Q: What stands out on this face of the target?

A: A tyrosine on a helix, whose broad ring offers a binder both a greasy surface and a polar edge. The target is the protein component of ribonuclease P from Sporomusaceae, part of the enzyme that trims the leading end of precursor transfer RNAs. Nothing here was measured: structures and outcomes alike are computed, each effect being read from how a structure prediction model scores the interfaces compared.

Target sequence: MHCFKKCEKLRKNQEFQAVYKEGRSLANRMLVLYVLPVEGTERKVGISVSKRLGCAVVRNRCKRLLKEAFRLNRNYLKTGVQLVFICRKPMVGSHYEAVADSFRHICRKSKVWQTGGEES

Starting binder, 64 residues: QSLLEFVRELKKAKAEGDFEEGKRLIREFHMFVNKNADSLNSEEDDMLEDEAFDVADEIFDLAQ

Folding the sequences together gives this model.
Amino acid sequence: MHCFKKCEKLRKNQEFQAVYKEGRSLANRMLVLYVLPVEGTERKVGISVSKRLGCAVVRNRCKRLLKEAFRLNRNYLKTGVQLVFICRKPMVGSHYEAVADSFRHICRKSKVWQTGGEES
Amino acid sequence: QSLLEFVRELKKAKAEGDFEEGKRLIREFHMFVNKNADSLNSEEDDMLEDEAFDVADEIFDLAQ
Repeated sequence: MHCFKKCEKLRKNQEFQAVYKEGRSLANRMLVLYVLPVEGTERKVGISVSKRLGCAVVRNRCKRLLKEAFRLNRNYLKTGVQLVFICRKPMVGSHYEAVADSFRHICRKSKVWQTGGEES
Repeated sequence: QSLLEFVRELKKAKAEGDFEEGKRLIREFHMFVNKNADSLNSEEDDMLEDEAFDVADEIFDLAQ
């Protein structure tokens, strides 16, 4: 039920290129996040895990942990954006709770957390 | 642009403490890797890509 919806996933290299080229970026210990504001209310999310982080099993775990963090927090994130998360080395081997904290931290730092007029 | 050039330029930006240039280079590097994912498949490409990512990580850590 709370899975990564197909329509919210960046799929084509062109979509990633646009986010890298035009988006703003920030980093924390575990992640780099690119944010590209777009017109409308769509939100698309991409995840990049370099092969330097390990074998396929290791990389797929990193993707799963980030997908789960997004799934559980998606209703707190702004729409009208395209996001690319890049895993950094310290994420490898981390427990879900640490990854989720890092995910929420970088979303807040990047101002994509929904803290606008209704809450603050 | 080549992976070797990225490694050299990232190291220079790190050494000079030029974190604006470092961030610009990291963006271009991410674009390059994404655009060339299918053609970057040799052991040399893997080693240089790993080194560029490592230097990029060091730049992020220093720029805090």

Q: How does the starting design sit on it?

A: That tyrosine is target Tyr20. Binder helix 2 lies across it, with Arg27, His30, Met31 and Asn34 reaching the target's helix and the neighboring strand residues Tyr34 and Ile86. Binder helix 3 brings acidic residues to a basic patch: target Lys51, Arg52, Arg88 and Lys89. This design is the first baseline.

## Trial 1: K35E and F53E

Q: What happens when helix 2 takes K35E and helix 3 takes F53E?

A: The pair is predicted to weaken binding, so the baseline stays. Residue 35 only grazes target Gln17 before and after. Phe53 lies against target Ser50 and Arg52; Glu53 stays by Arg52, adding a salt bridge to it and a hydrogen bond to Ser50. The contacts do not explain the loss, and the edits are not separated.

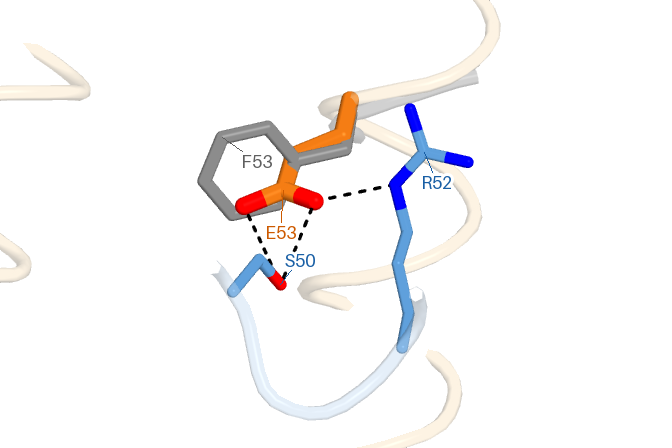
F53E beside target Ser50 and Arg52, with the old side chain gray, the new one orange and the target's residues blue. These views use one predicted model apiece and draw its polar contacts as dashes; the text goes by what most predictions agree on, which may be fewer bonds.

## Trial 2: V33I, N34H and F53Y

Q: What do V33I and N34H on helix 2 do, together with F53Y on helix 3?

A: This set underperforms the baseline in silico and is not kept. Asn34's side chain hydrogen-bonds to the backbone of target Asn13 and rests on Tyr20. His34 touches Asn13, Phe16 and Tyr20 but loses that hydrogen bond, a likely part of the cost. Tyr53 keeps Phe53's contacts, and residue 33 has no lasting contact either way.

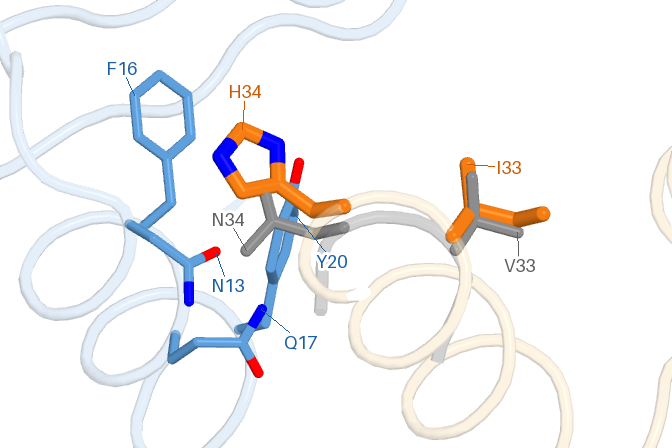
N34H and V33I near target Asn13, Phe16, Gln17 and Tyr20.

## Trial 3: R27M, H30A and M31E

Q: How does helix 2 fare with R27M, H30A and M31E made together?

A: Binding is predicted to weaken greatly, and the baseline is unchanged. Before the edits, Arg27 hydrogen-bonds to the backbone of target Tyr20 and Gly23, His30 sits among Tyr20, Tyr34 and Ile86 with a hydrogen bond to Tyr34, and Met31 covers Tyr20 and Lys21. Afterwards the model cannot place the binder reliably, so no new contacts can be read. Probably Met27 and Ala30 cannot replace the lost polar contacts.

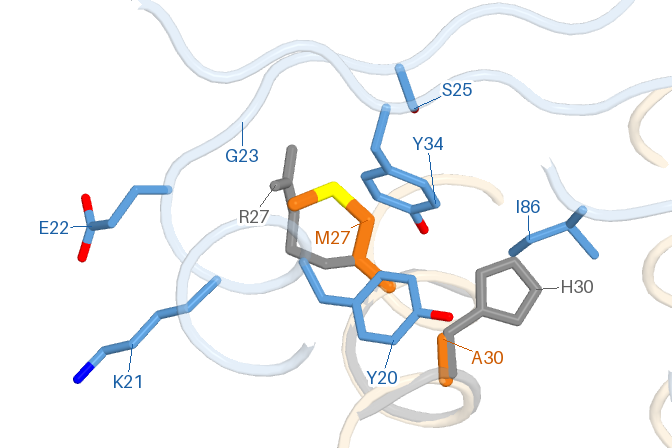
R27M and H30A, the variant laid onto the earlier design's pose, with target Tyr20, Lys21, Glu22, Gly23, Ser25, Tyr34 and Ile86.

## Trial 4: D46K, D50S and F53E

Q: What if helix 3 takes D46K, D50S and F53E at once?

A: The trio outperforms the baseline in silico, and all three edits are carried forward. Asp46 had a salt bridge with target Lys51; Lys46 has no lasting contact. Ser50 of the binder still touches Arg52 but gives up Asp50's salt bridge with Lys89. Glu53 gains a hydrogen bond to the target's Ser50 and a salt bridge with Arg52. With contacts both lost and gained, the list does not account for the improvement, nor does it show which edit matters.

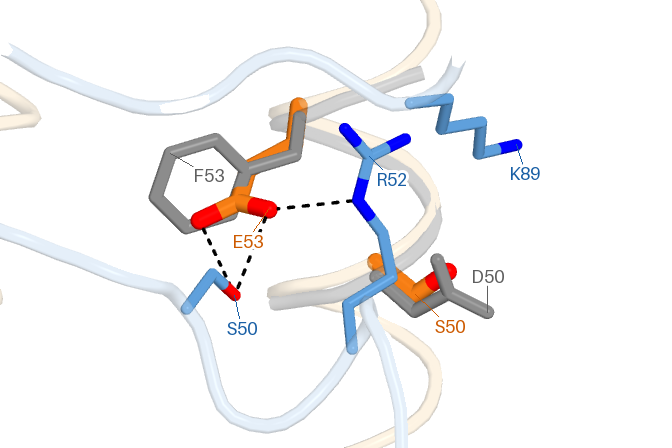
F53E and D50S near target Ser50, Arg52 and Lys89.

## Trial 5: K23Q and H30W

Q: What do K23Q and H30W do on helix 2?

A: Together they are predicted to weaken binding by a wide margin, and the baseline stays. Lys23's side chain hydrogen-bonds to the backbone of target Ser25; Gln23 makes no lasting contact. Trp30 still covers Tyr20, Tyr34 and Ile86 and adds Val32, but His30's hydrogen bond to Tyr34 is gone. More aromatic surface apparently does not make up for the lost polar contacts.

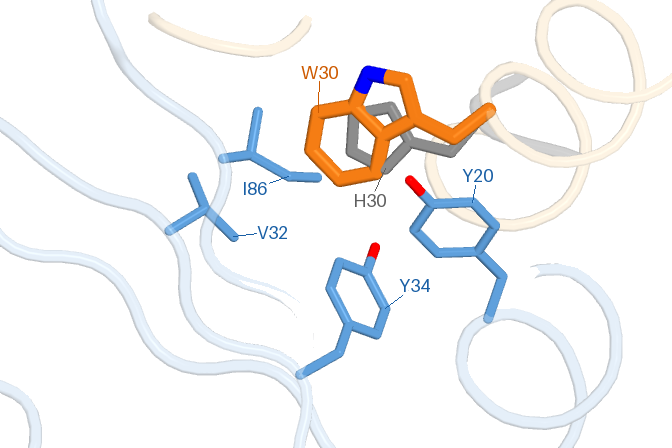
H30W among target Tyr20, Val32, Tyr34 and Ile86.

## Trial 6: R27F and M31Q

Q: What is the effect of R27F with M31Q, one turn apart on helix 2?

A: The variant falls far below the baseline in silico and is dropped. In the baseline, Arg27's side chain hydrogen-bonds to the backbone of target Tyr20, Lys21 and Gly23, while Met31 lies over Gln17, Tyr20 and Lys21. With both edits the model finds no pose it trusts. Phenylalanine's side chain cannot hydrogen-bond as arginine's does, which may be part of the reason.

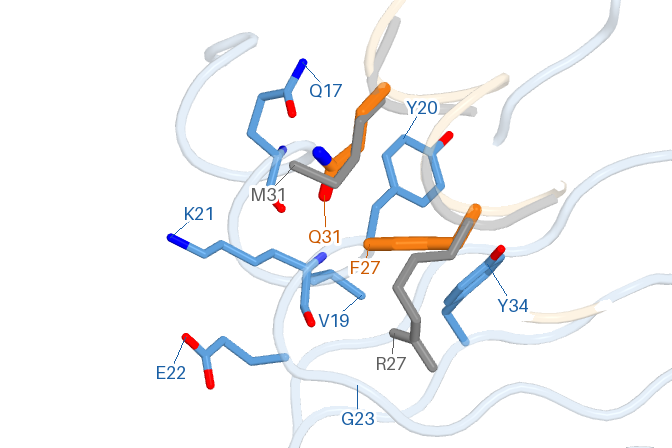
R27F and M31Q, the variant laid onto the earlier design's pose, with target Gln17, Val19, Tyr20, Lys21, Glu22, Gly23 and Tyr34.

## Trial 7: I26M, E53K and Q64L

Q: How do I26M on helix 2, E53K on helix 3 and Q64L at the tail work together?

A: They are predicted to weaken binding greatly, leaving the baseline as it was. Lys53 keeps contact with target Ser50 but loses Glu53's hydrogen bond there and its salt bridge with Arg52. A positive charge near Arg52 is a likely handicap. Leu64 gains contact with Asn28, and residue 26 merely skims Tyr34 in both designs.

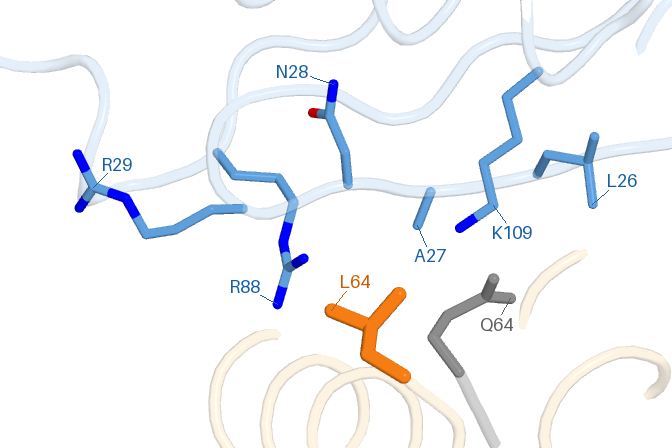
Q64L near target Leu26, Ala27, Asn28, Arg29, Arg88 and Lys109.

## Trial 8: D57S and Q64M

Q: What changes with D57S on helix 3 and Q64M at the tail?

A: The pair underperforms in silico, and the baseline holds. Asp57 forms salt bridges with target Arg52 and Arg88. Ser57 keeps the backbone hydrogen bond to Arg88 and adds one from its side chain, but an uncharged residue cannot form salt bridges, which probably hurts. Asp54 also loses its salt bridge with Lys89, while Met64 gains contact with Asn28.

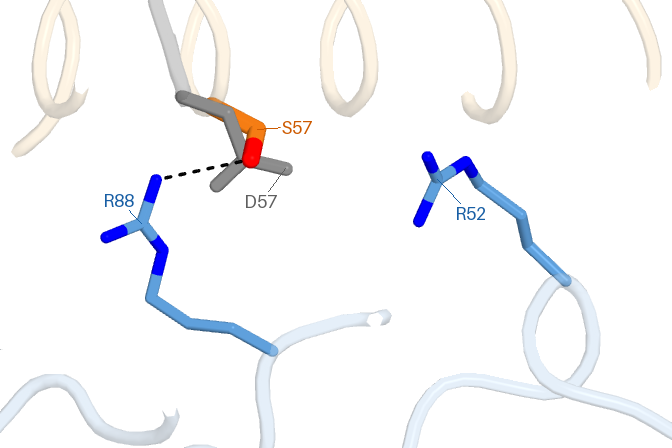
D57S beside target Arg52 and Arg88.

## Trial 9: R27H, D61E and Q64N

Q: What follows from R27H on helix 2, D61E on helix 3 and Q64N at the tail?

A: A large predicted weakening of binding follows, so none of the three is kept. Arg27 holds the backbone of target Tyr20, Lys21 and Gly23, Asp61 has a salt bridge with Arg88, and Gln64 just reaches Ala27. The edited binder has no dependable modelled position. Histidine is smaller than arginine and may not recover its contacts, though the trial does not isolate that edit.

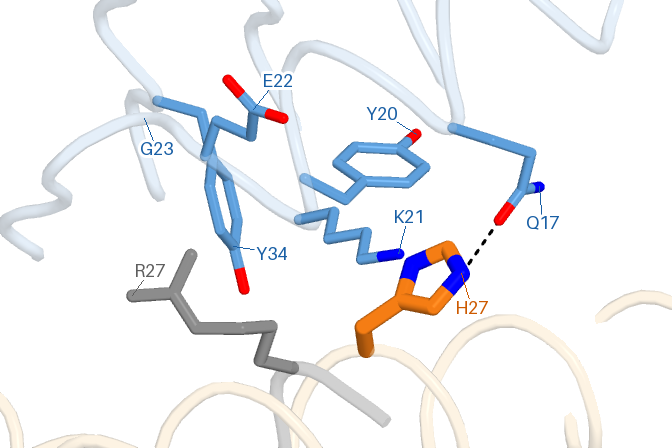
R27H near target Gln17, Tyr20, Lys21, Glu22, Gly23 and Tyr34.

## Trial 10: K35I and Q64I

Q: What do two isoleucines do, K35I on helix 2 and Q64I at the tail?

A: They underperform the baseline by a large margin in silico and are not adopted. Yet Ile35 gains fuller contact with target Gln17, and Ile64 with Ala27 and Asn28. Elsewhere Arg27 reaches Tyr34 and Asn34 hydrogen-bonds to Gln17, while Met31 loses its backbone hydrogen bond to Gln17. The contacts do not explain so large a drop.

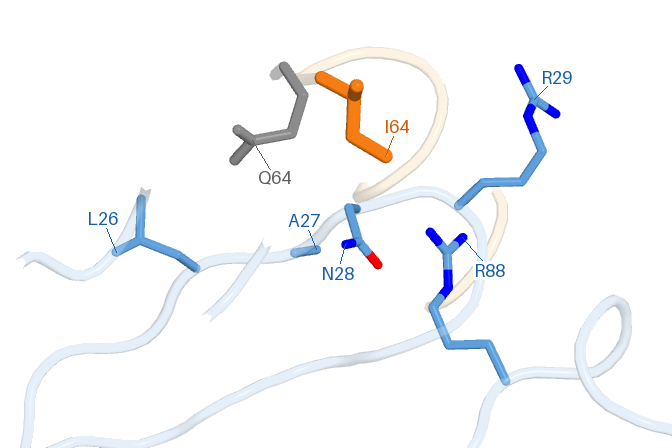
Q64I near target Leu26, Ala27, Asn28, Arg29 and Arg88.

## Trial 11: K23L, K35E and E53F

Q: What if helix 2 takes K23L and K35E while helix 3 takes E53F?

A: Predicted binding is about the same, so the baseline is retained. Leu23 loses the hydrogen bond to the backbone of target Ser25. Glu35 gains one to Gln17, as does Asn34. Phe53 rests on Ser50 and Arg52 but lacks Glu53's hydrogen bond and salt bridge. Gains and losses may offset one another.

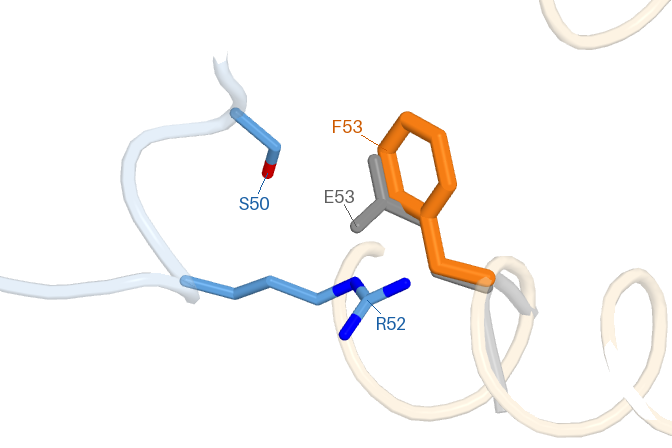
E53F beside target Ser50 and Arg52.

## Trial 12: H30D and M31V

Q: How does helix 2 respond to H30D and M31V?

A: Binding is predicted to weaken greatly, and the baseline stays. The modelled binder also shifts to a different pose. His30 leaves Tyr20, Tyr34 and Ile86; Asp30 instead meets target Val32 and Arg88 and forms salt bridges with Arg52 and Arg88. Val31 only skims Tyr34, whereas Met31 covered Gln17, Tyr20 and Lys21. The new negative charge may be drawn to the basic patch at the expense of the original fit.

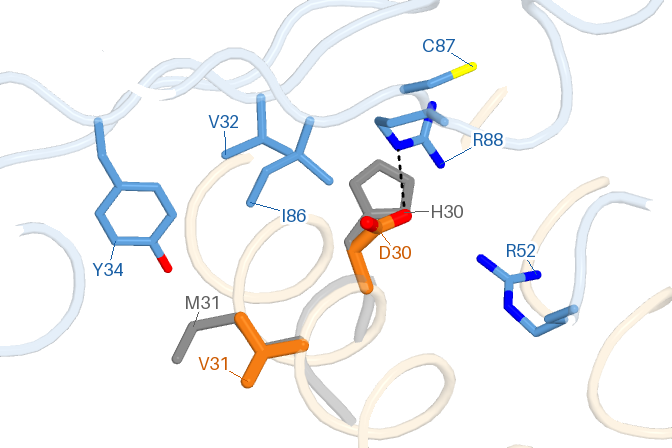
H30D and M31V, the old binder laid onto the new pose, near target Val32, Tyr34, Arg52, Ile86, Cys87 and Arg88.

## Trial 13: F29Y and D38G

Q: What do F29Y on helix 2 and D38G in the following loop do?

A: The pair is predicted to strengthen binding, and both edits join the baseline. Neither position has lasting contact with the target, before or after. Elsewhere Arg27 gains contact with target Tyr34, while Glu53 loses its salt bridge with Arg52 and Asp54 its own with Lys89. The contacts leave the gain unexplained.

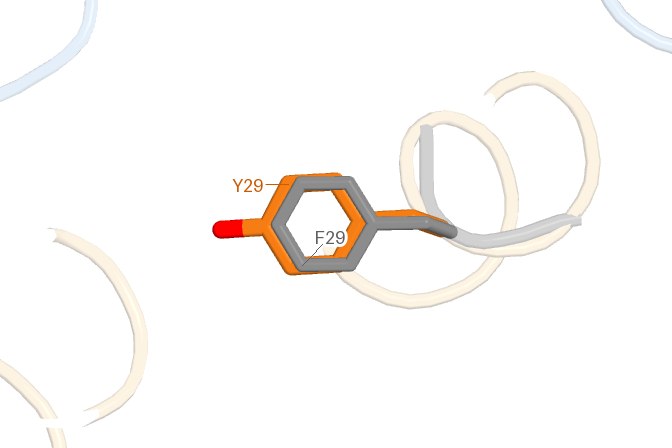
F29Y, with no target residue close enough to be drawn.

## Trial 14: H30R, L40M and D57E

Q: What is the result of H30R on helix 2, L40M in the loop and D57E on helix 3?

A: The trio lands far below the baseline in silico and is set aside. Arg30 keeps all of His30's listed contacts, including the hydrogen bond to target Tyr34, and residue 40 touches nothing lastingly. Glu57 holds its salt bridge with Arg88 but loses the one with Arg52 and the backbone hydrogen bond to Arg88. Glutamate's extra length may suit this spot poorly. Arg27 also loses Tyr34, and Asn34 loses Tyr20.

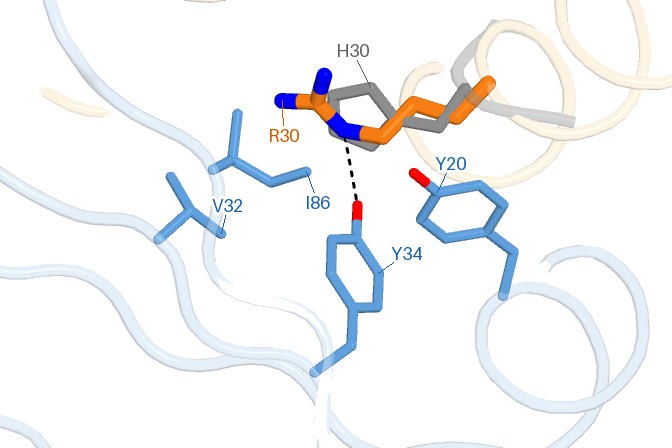
H30R among target Tyr20, Val32, Tyr34 and Ile86.

## Trial 15: I26L, N34S and L40Y

Q: What happens with I26L and N34S on helix 2 and L40Y in the loop?

A: Binding is predicted to weaken by a large margin, so the baseline is unchanged. Asn34 hydrogen-bonds to target Asn13 through both backbone and side chain; Ser34 keeps only contact with Tyr20. Serine's smaller side chain probably falls short. Residue 26 still just skims Tyr34, and residue 40 has no lasting contact. Elsewhere Glu53 regains a salt bridge with Arg52, and Phe60 loses Val32.

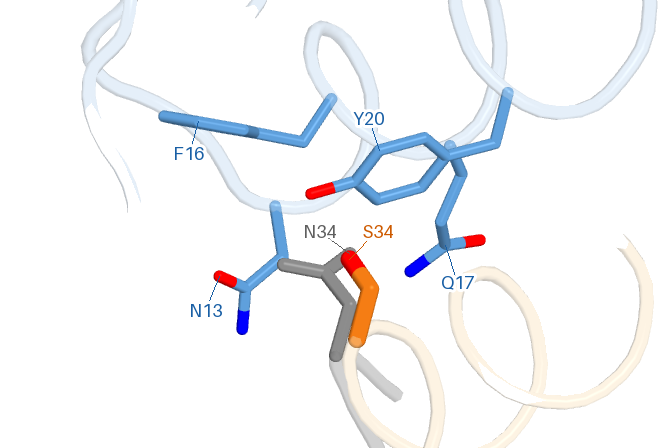
N34S near target Asn13, Phe16, Gln17 and Tyr20.

## Trial 16: D54F, D57K and Q64E

Q: What if helix 3 takes D54F and D57K, and the tail takes Q64E?

A: This combination is far behind the baseline in silico and goes no further. Phe54 loses Asp54's salt bridge with target Arg52 and all lasting contact. Lys57 still touches Arg88 but gives up salt bridges with Arg52 and Arg88. Replacing acids beside a basic patch likely costs attraction. Glu64 does gain a salt bridge with Lys109, but Asn34 loses its side-chain hydrogen bond to Asn13's backbone.

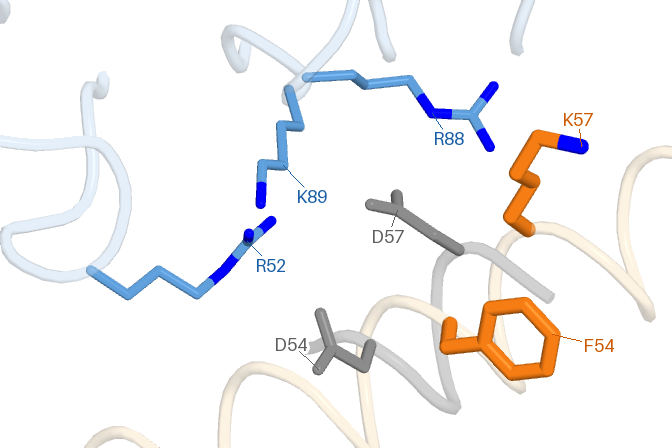
D57K and D54F near target Arg52, Arg88 and Lys89.

## Trial 17: F60Y and A63M

Q: What do F60Y and A63M do near the end of helix 3?

A: They outperform the baseline in silico, and both are carried forward. Tyr60 keeps Phe60's contacts with target Ala27, Val32 and Arg88, while residue 63 has no lasting contact either way. Tyrosine preserves the aromatic ring and adds a polar group, but the unchanged contacts do not show where the gain arises.

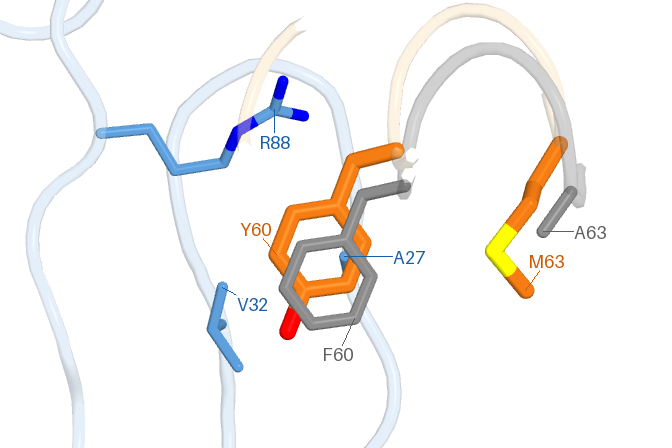
F60Y and A63M near target Ala27, Val32 and Arg88.

## Trial 18: H30E and E53R

Q: How do H30E on helix 2 and E53R on helix 3 fare?

A: They are predicted to weaken binding greatly, and the baseline stands. Glu30 still touches target Tyr20 and Ile86 but loses Tyr34, including the hydrogen bond. Arg53 remains against Arg52 without Glu53's hydrogen bond to Ser50. Placing two positive charges together there is probably unfavorable.

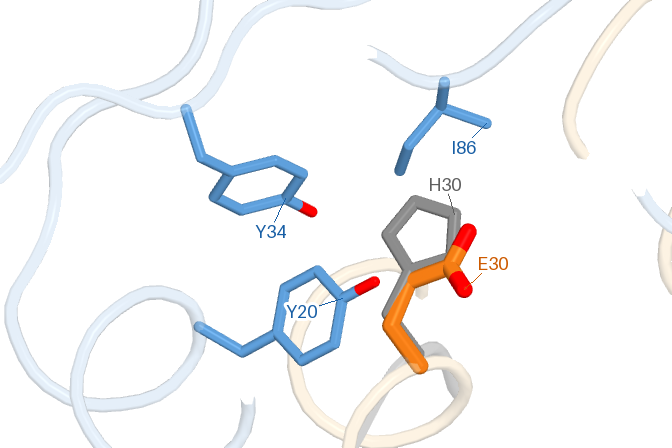
H30E near target Tyr20, Tyr34 and Ile86.

## The design that remains

Q: Which design is best overall?

A: The baseline set by trial 17, predicted to bind far more strongly than the start. It carries D46K, D50S, F53E, F29Y, D38G, F60Y and A63M.

Final sequence: QSLLEFVRELKKAKAEGDFEEGKRLIREYHMFVNKNAGSLNSEEDKMLESEAEDVADEIYDLMQ

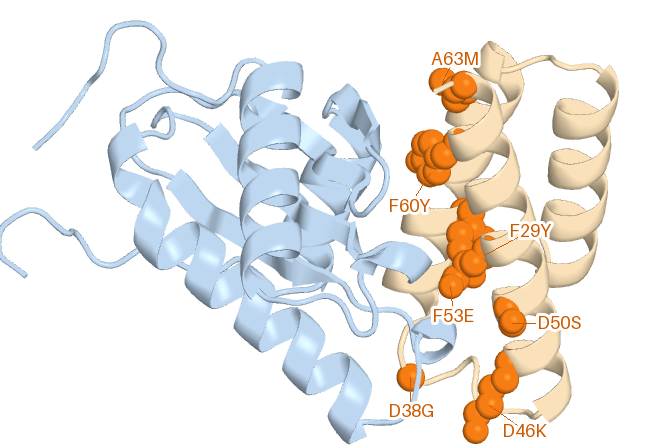
The whole final complex, target pale blue and binder pale orange, with the side chains that differ from the start as orange spheres.

Q: What does this target want from a binder?

A: On helix 2, the predictions favor Arg27, a long, charged side chain that hydrogen-bonds to the backbone around target Tyr20; Met, Phe and His all appear in trials with large losses. They favor His30 between Tyr20, Tyr34 and Ile86, where Ala, Trp, Asp, Arg and Glu all accompany large losses. Met31 supplies a flexible, greasy contact, and Asn34 a polar one to Asn13. These edits always came with others, so no single loss can be sized.

On helix 3, the basic patch favors acids: Asp57 above all, with Asp54 and Asp61 in support, though those two have thinner evidence. Position 53 tolerates Glu or Phe, but Lys and Arg beside Arg52 look best avoided. Position 60 wants an aromatic ring, with Tyr in the best design.

Q: Where is caution due?

A: Lys23's hydrogen bond looks dispensable in one mix of edits, so its value is unsettled. At Gln64, extra contact never brought a predicted gain. Several improvements involve residues that do not touch the target, so counting contacts alone is a poor guide here.